Mutating a minibinder against a reactive intermediate/imine deaminase

The target was the reactive intermediate/imine deaminase from a Planctomycetota bacterium.

Target sequence: MSSSPLLRQFSSEAAPPPSGPYSQAVEAGGLLFLSGQIGLKPDVEGLPEGVEDQAVQVLKNLEAVLHAANSTTNKVAKVAIYLVDLGDFSLVNEIYKDFFGEHRPARVCVGVASLPLGAKVEMDFIALAS

Starting binder: SDPERAIEEVIEEARENEGSSGYEVVFAVMDLPRAGRSSEDREVYRRLLREAFKYQRALEEAESEEGRREALRRFLEFLEELLEEVRRR

A model of the two together, with the target as the first chain:
């Protein structure tokens, strides 16, 4: 018998469709691995002007994917935050805090040289599967 | 004013979607533009966003239809109080 289980994939029309060869989320071993999201809207070209509106849109996209995979915000175990300018961390962190409330996932935040489409912020989640 | 109209529209969306999952109401708040606003208006939009996220988490945690209705009732109370506050400015 094969020891390599099949991976389940999930997607939501409320988040931008993948622009390449990847899934919005993959379930493996009781965990959900969500693809990175930038602040792109699923039905409008272009990014919101500022990092605040981009961060809100990133979280909206990730939340939509979580719901499509039958998971919830309080099941998020790990968050990665990618910023082109770490000077934006304080503002992004306040939005992040309001989003998670009392829930405290593990987290990394790093500065990067650039992000797709000139985005200022990107995030990804690892969450418990439903 | 822009905040007044925004809050009124969120209230209308919330009341029209009373029997739904509530997801549309939260998304409506998340879609409100924040760039270019005065500091006073940005604070209103920040409070709206914070309460919308709180409402979202309450929906996720609700175990019954009654729990979802209670979450919506609390959110509507906040919206109505905030609207009165904005109208007094």
């Amino acid at each position: 018998m094969s020891s390599s289980p099949l991976l389940r994939q999930f997607s939501s029309e409320a988040a931008p469709p993948p622009s390449g060869p990847y899934s919005q989320a993959v379930e493996a071993g009781g965990l959900l691995f969500l693809s990175g999201q930038i602040g792109l809207k699923p039905d409008v070209e272009g990014l919101p002007e500022g990092v605040e509106d981009q961060a809100v849109q990133v979280l909206k996209n990730l939340e939509a994917v979580l719901h499509a995979a039958n998971s919830t915000t309080n099941k998020v175990a790990k968050v990665a935050i990618y910023l082109v300018d770490l000077g934006d961390f304080s503002l992004v962190n306040e939005i992040y805090k309001d989003f998670f409330g009392e829930h405290r996932p593990a987290r990394v935040c790093v500065g990067v040289a650039s992000l797709p489409l000139g985005a200022k912020v990107e995030m990804d989640f690892i969450a418990l599967a439903s | 004013s822009d905040p007044e109209r925004a809050i009124e529209e969120v209230i209308e969306e919330a009341r029209e979607n009373e029997g739904s999952s509530g997801y549309e109401v939260v998304f409506a708040v998340m879609d409100l533009p924040r760039a270019g606003r005065s500091s006073e208006d940005r604070e209103v939009y920040r409070r709206l966003l914070r309460e919308a996220f709180k409402y979202q988490r309450a929906l996720e945690e609700a175990e019954s239809e009654e729990g979802r209705r209670e979450a919506l009732r609390r959110f509507l109370e906040f919206l109505e109080e905030l609207l009165e506050e904005v109208r007094r400015r």

All structures and binding changes here came from a computer model's assessment of predicted interfaces, not from measurement.

1. The starting binder was our first baseline, and we began with R50→H and E61→R. In the binder's third helix, R50 formed a salt bridge with target D98, while E61 had no steady partner. The variant was predicted to bind much worse, and no reliable pose emerged. Histidine, shorter and mostly neutral, may have been a poor partner for the aspartate.

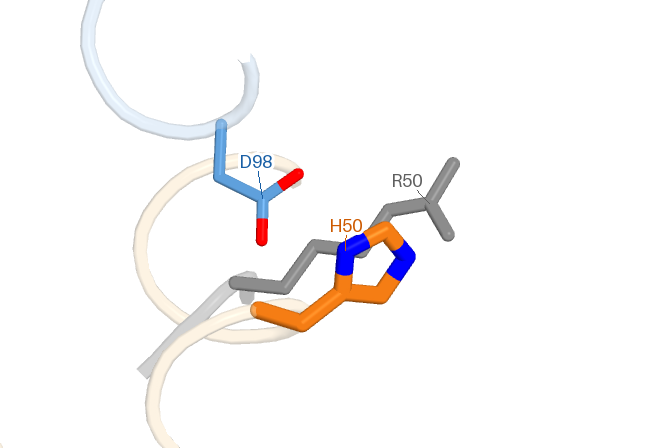
R50→H beside target D98, with the old side chain gray, the new one orange and target residues blue. Each close-up shows one of several predicted models, with close polar atoms joined by dashes; the text goes by what most predictions agree on, which may be fewer bonds.

2. Next came Y23→N and R57→E. Y23, in the second helix, rested on target H67; R57, in the third, hydrogen-bonded to the backbone of target D98 and F99 and lay against F100. This binder was expected to bind far less avidly than the baseline. Its placement was uncertain, but glutamate cannot donate arginine's hydrogen bonds, and asparagine offers no ring for packing.

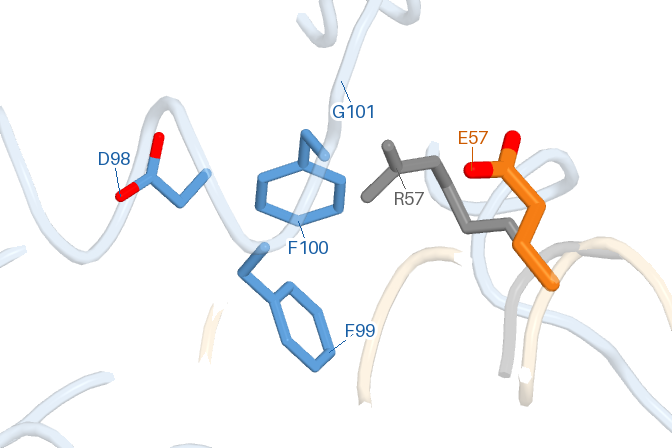
R57→E, overlaid on the baseline pose, near target D98, F99 and F100.

3. M30→Y and L49→I changed two hydrophobic residues. Both touched target V56, and M30 also reached target K60. The variant probably bound much less strongly, by the model's estimate. I49 kept V56, but Y30 retained only K60. Binder F27 picked up target A14, while R34 slipped off target E52 and V56, and R46 lost target E94. Perhaps the stiffer side chains fitted poorly around V56.

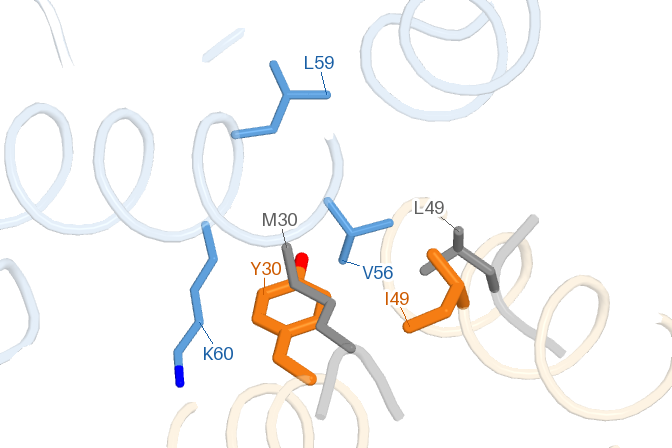
M30→Y and L49→I with target V56, L59 and K60.

4. We then had R46→K and Q56→E, both in the third helix. R46 formed salt bridges with target E94 and D98, and Q56 leaned on target E63. Carrying these mutations, the binder was severely impaired in predicted binding and had no dependable pose. Lysine may span two carboxylates less well than arginine, and the new glutamate could have repelled E63.

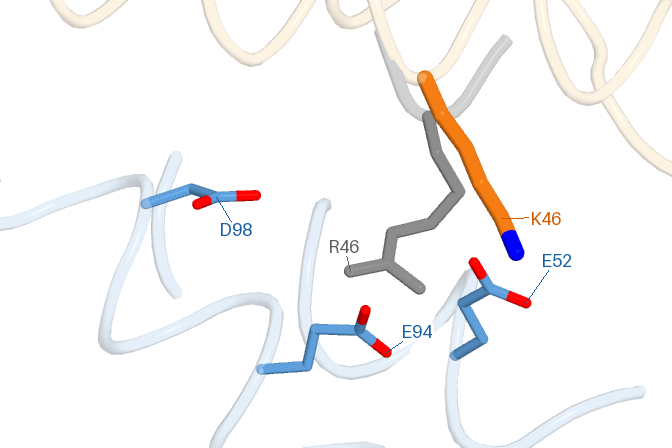
R46→K among target E52, E94 and D98.

5. This design combined Y23→F, R57→E and E60→Q. Y23 met target H67, and R57 the target backbone at D98 and F99. Binder E60 touched target T72 and hydrogen-bonded to T73, close to the like-charged E63. With these adopted, the target was predicted to be held far more weakly. No clear pose resulted; any relief of repulsion at position 60 evidently failed to offset the other changes.

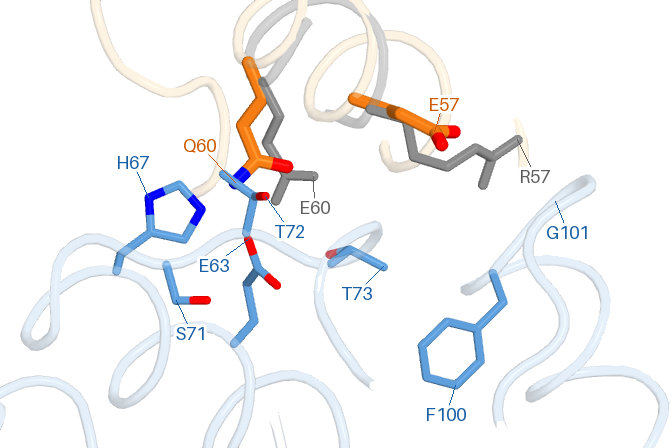
E60→Q and R57→E, overlaid on the baseline pose, near target E63, T73 and F100.

6. R34→K, R50→L and R57→Y replaced three arginines. R34, in a loop, covered target E52 and V56 and paired with D53; R50 and R57 converged on target D98. The variant was computed to bind much worse. The model could not place it, plausibly because two positive charges had vanished opposite an acidic surface.

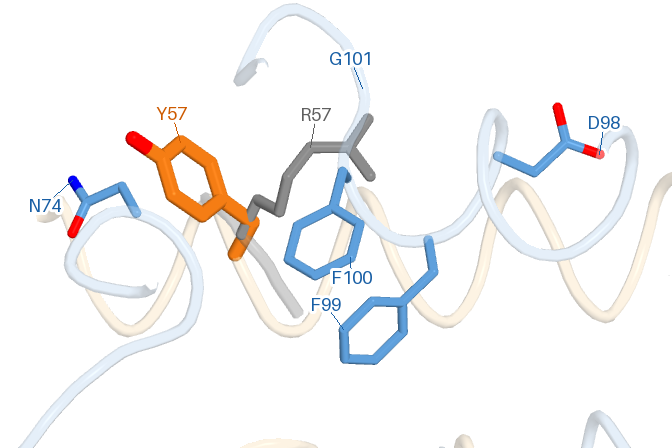
R57→Y, overlaid on the baseline pose, near target D98, F99 and F100.

7. R34→V and A35→Y both lay in the loop. R34 had its salt bridge to target D53, whereas A35 only grazed target E49 and D53. Binding was expected to be far less avid than the baseline's, and the pose was unresolved. Valine could not supply the salt bridge, and tyrosine may have crowded the loop.

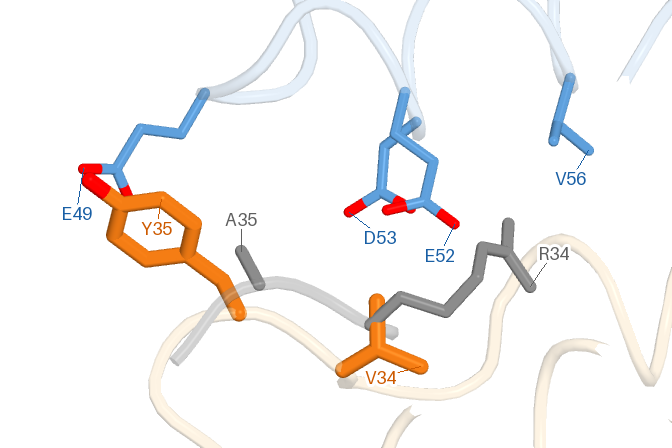
R34→V and A35→Y, overlaid on the baseline pose, near target E49, E52, D53 and V56.

8. Now we had Y23→L, A35→V and R50→D. The old residues respectively rested on target H67, brushed E49 and D53, and paired with D98. In the model, this variant probably bound much less strongly, with no settled position. Placing an aspartate opposite D98 was a likely liability, though it was not tested alone.

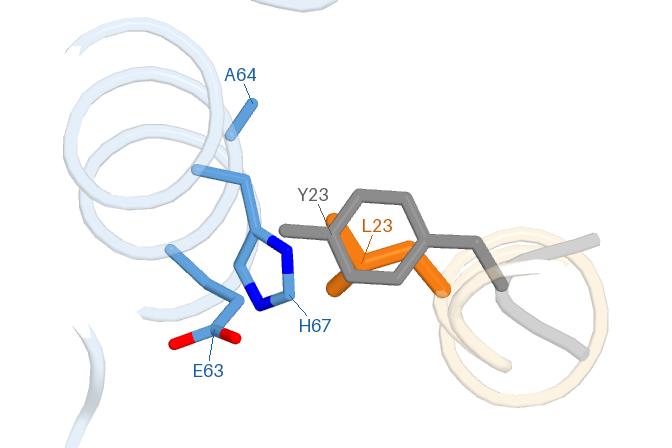
Y23→L, overlaid on the baseline pose, near target E63, A64 and H67.

9. F27→S came with R50→L. F27, in the second helix, lay against target K60, and R50 against target D98. The binder was greatly impaired in computed binding relative to the baseline. No trustworthy pose was found; serine presumably left the lysine's hydrocarbon stem uncovered, and leucine offered D98 no countercharge.

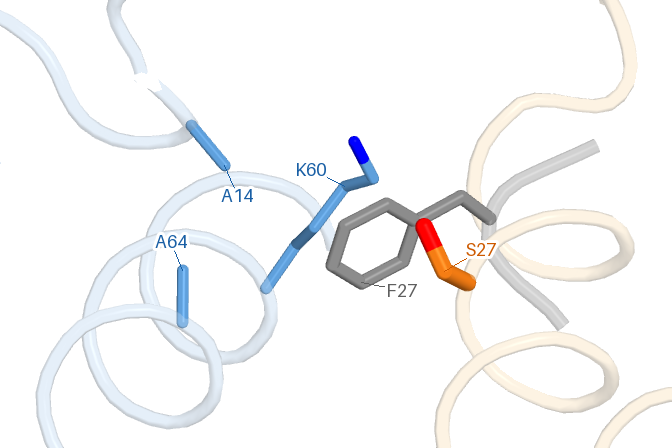
F27→S with target A14, K60 and A64.

10. Next were P33→R and E60→Y. The loop residue P33 just skimmed target D53, while E60 hydrogen-bonded to target T73, including its backbone. With this pair, the predicted hold on the target was far weaker and the geometry uncertain. Tyrosine may have been too bulky for the threonine site, or losing proline may have loosened the loop.

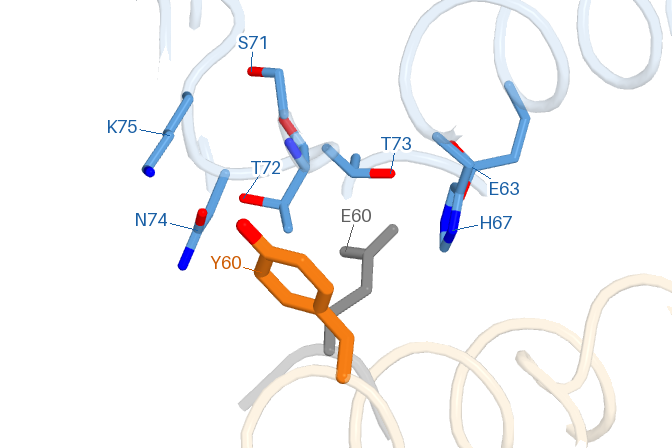
E60→Y, overlaid on the baseline pose, near target E63, T72 and T73.

11. This design carried M30→R, A35→E and F53→Y. M30 covered target V56 and K60, A35 sat at the fringe near target E49 and D53, and F53 nestled against target D98 and F99. The variant was predicted to bind much worse and could not be positioned reliably. Like charges near K60 and D53 were possible causes, as was the added hydroxyl.

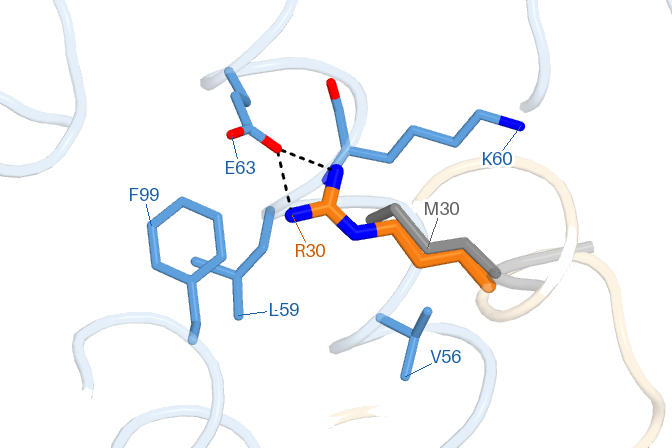
M30→R with target V56, L59 and K60.

12. F27→Y, R34→L and F53→Y altered the residues facing target K60, D53 and F99, respectively. This binder was expected to bind far less avidly than the baseline. Without a credible pose, we could not separate the loss of R34's charge from the effects of the two new hydroxyls.

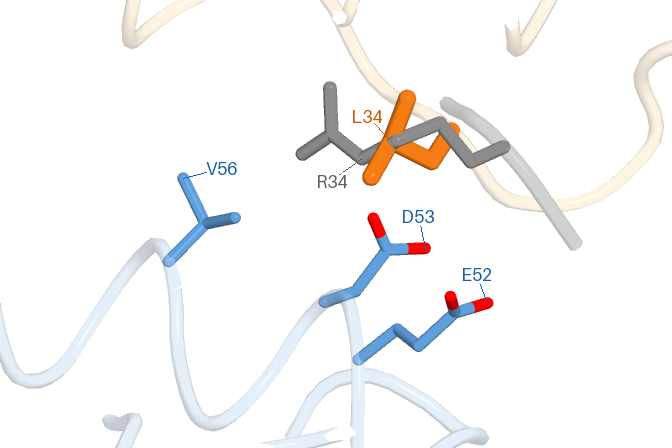
R34→L with target E52, D53 and V56.

13. N17→R was paired with F27→Y. N17, in the first helix, had no steady target contact, and F27 lay on target K60. By the model's estimate, the variant probably bound more strongly, and it became the baseline. Y27 kept K60, R17 remained unengaged, and binder Q56 gained a hydrogen bond to target E63. That bond or the added positive charge may have helped. Design 12's setback therefore seemed to stem from its other mutations.

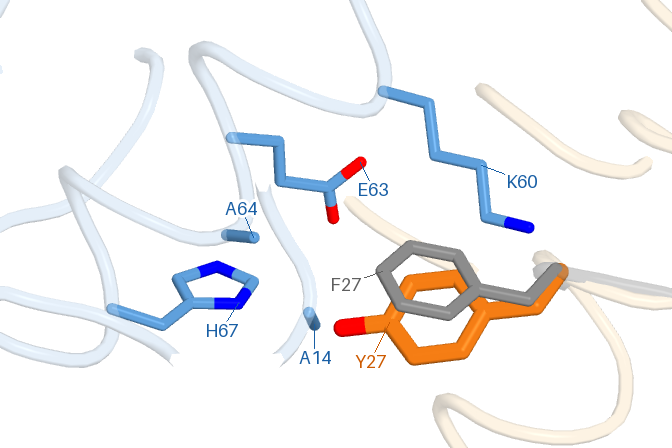
F27→Y with target K60, E63 and A64.

14. To this baseline we added E43→K and Q56→L, both in the third helix. E43 had no lasting partner; Q56 touched and hydrogen-bonded to target E63. Carrying these, the binder was improved in predicted binding and became the next baseline. L56 still lay against E63, which now accepted a hydrogen bond from binder Y27. M30 reached target L59, although binder E60 lost a hydrogen bond to target H67. Closer packing may have contributed, as may K43's charge, despite its lack of steady contact.

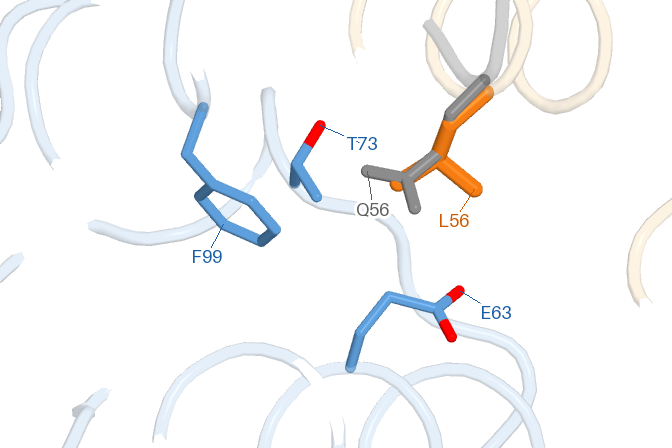
Q56→L with target E63, T73 and F99.

15. Then came A28→F in the second helix, R37→W in the loop, and R50→K. Only R50 had a steady contact, now simply resting on target D98. With these adopted, the target was predicted to be held more tightly, so all three were carried forward. K50 stayed on D98, and F28 and W37 found no steady partners. Binder Y27 gained target A64, D31 settled against target K60, and R42 paired with target D53. R34 lost its packing on target E52 and V56 and a backbone hydrogen bond to D53. These shifts did not reveal which mutation helped.

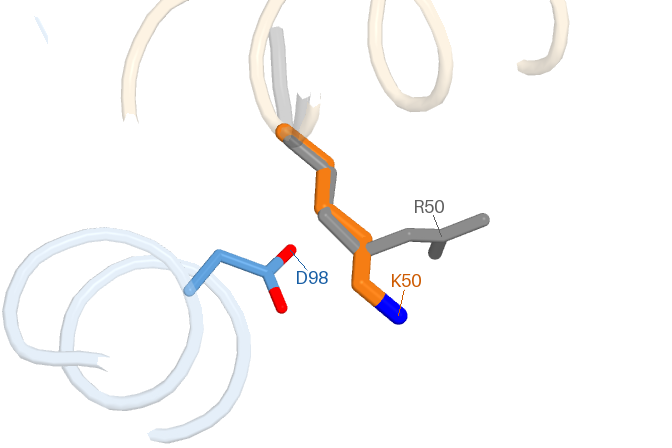
R50→K beside target D98.

16. R42→H, F53→L and R57→S all fell in the third helix. R42 bridged target E52 and D53, while F53 and R57 engaged target D98 and F99. The variant was computed to bind much worse, with no convincing pose. The shorter side chains probably gave up charge pairing, aromatic packing and backbone hydrogen bonds together.

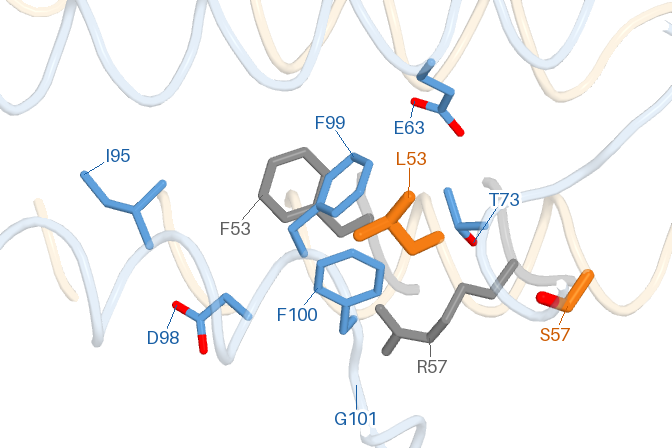
F53→L and R57→S with target D98, F99 and F100.

17. F53→Y and R57→E now appeared together. F53 sat on target D98 and F99, and R57 bonded to their backbone. Binding was expected to be far less avid than the baseline's, and the placement was unclear. As in designs 2 and 5, glutamate facing backbone carbonyls was a reasonable suspect.

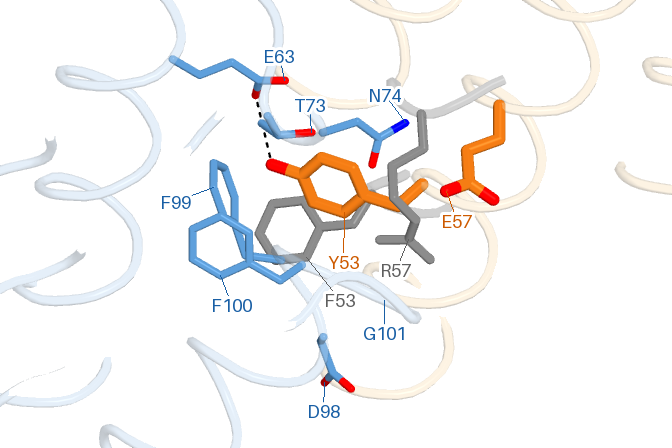
F53→Y and R57→E with target D98, F99 and F100.

18. We turned to D31→W and E60→S. D31, in the second helix, formed salt bridges with target K41 and K60, and E60 bonded to target T73. In the model, the variant probably bound much less strongly and lacked a firm pose. Tryptophan could not pair with those charges, and serine may have fallen short of T73.

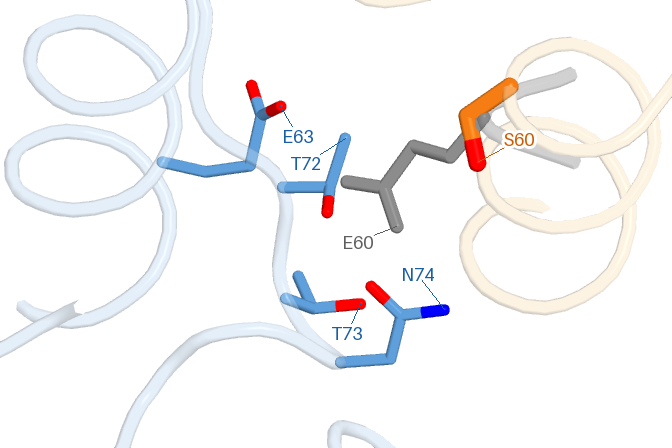
E60→S, overlaid on the baseline pose, near target E63, T72 and T73.

19. K50→Q and R57→Y replaced the residue resting on target D98 and the one bonding to the neighboring target backbone. The binder was severely impaired in predicted binding, and its pose was indeterminate. As in design 6, removing both positive charges probably left this patch poorly matched.

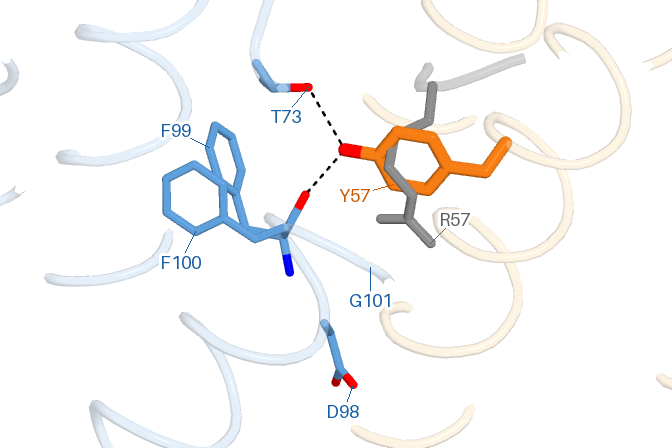
R57→Y with target D98, F99 and F100.

Design 15 was the best overall, with a confidently modelled interface and far better predicted binding than the start. It carried N17→R, F27→Y, A28→F, R37→W, E43→K, R50→K and Q56→L.

Final binder: SDPERAIEEVIEEAREREGSSGYEVVYFVMDLPRAGWSSEDRKVYRRLLKEAFKYLRALEEAESEEGRREALRRFLEFLEELLEEVRRR

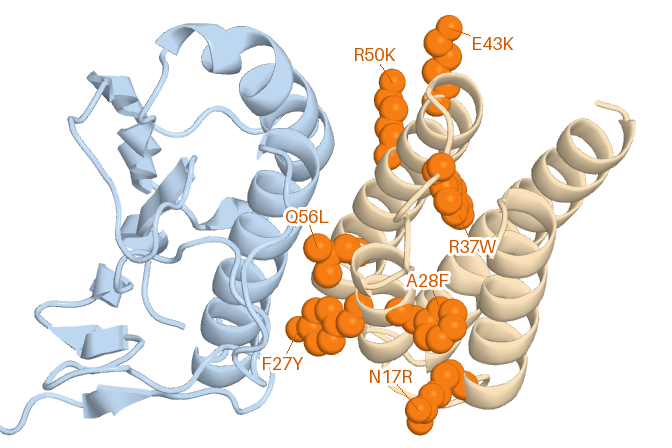
The final complex, with the target pale blue, the binder pale orange and mutated side chains as orange spheres.

So what did this target want? The predictions favored positive side chains opposite its acidic residues: binder R34, R42 and R46 along target E52, D53, E94 and D98, and lysine or arginine at position 50. They favored R57 for the target backbone at D98 and F99, D31 for target K41 and K60, and E60 for target T73, despite the nearby E63.

For packing, they favored binder M30 and L49 over target V56, F53 against target F99, Y23 on target H67, and L56 beside target E63. Y27 both covered target K60 and hydrogen-bonded to E63.

They disfavored acidic residues at binder positions 50, 56 and 57, and every design that replaced Y23, M30, R34, F53, R57 or E60. Because mutations always came in groups, these preferences remained inferences about individual positions.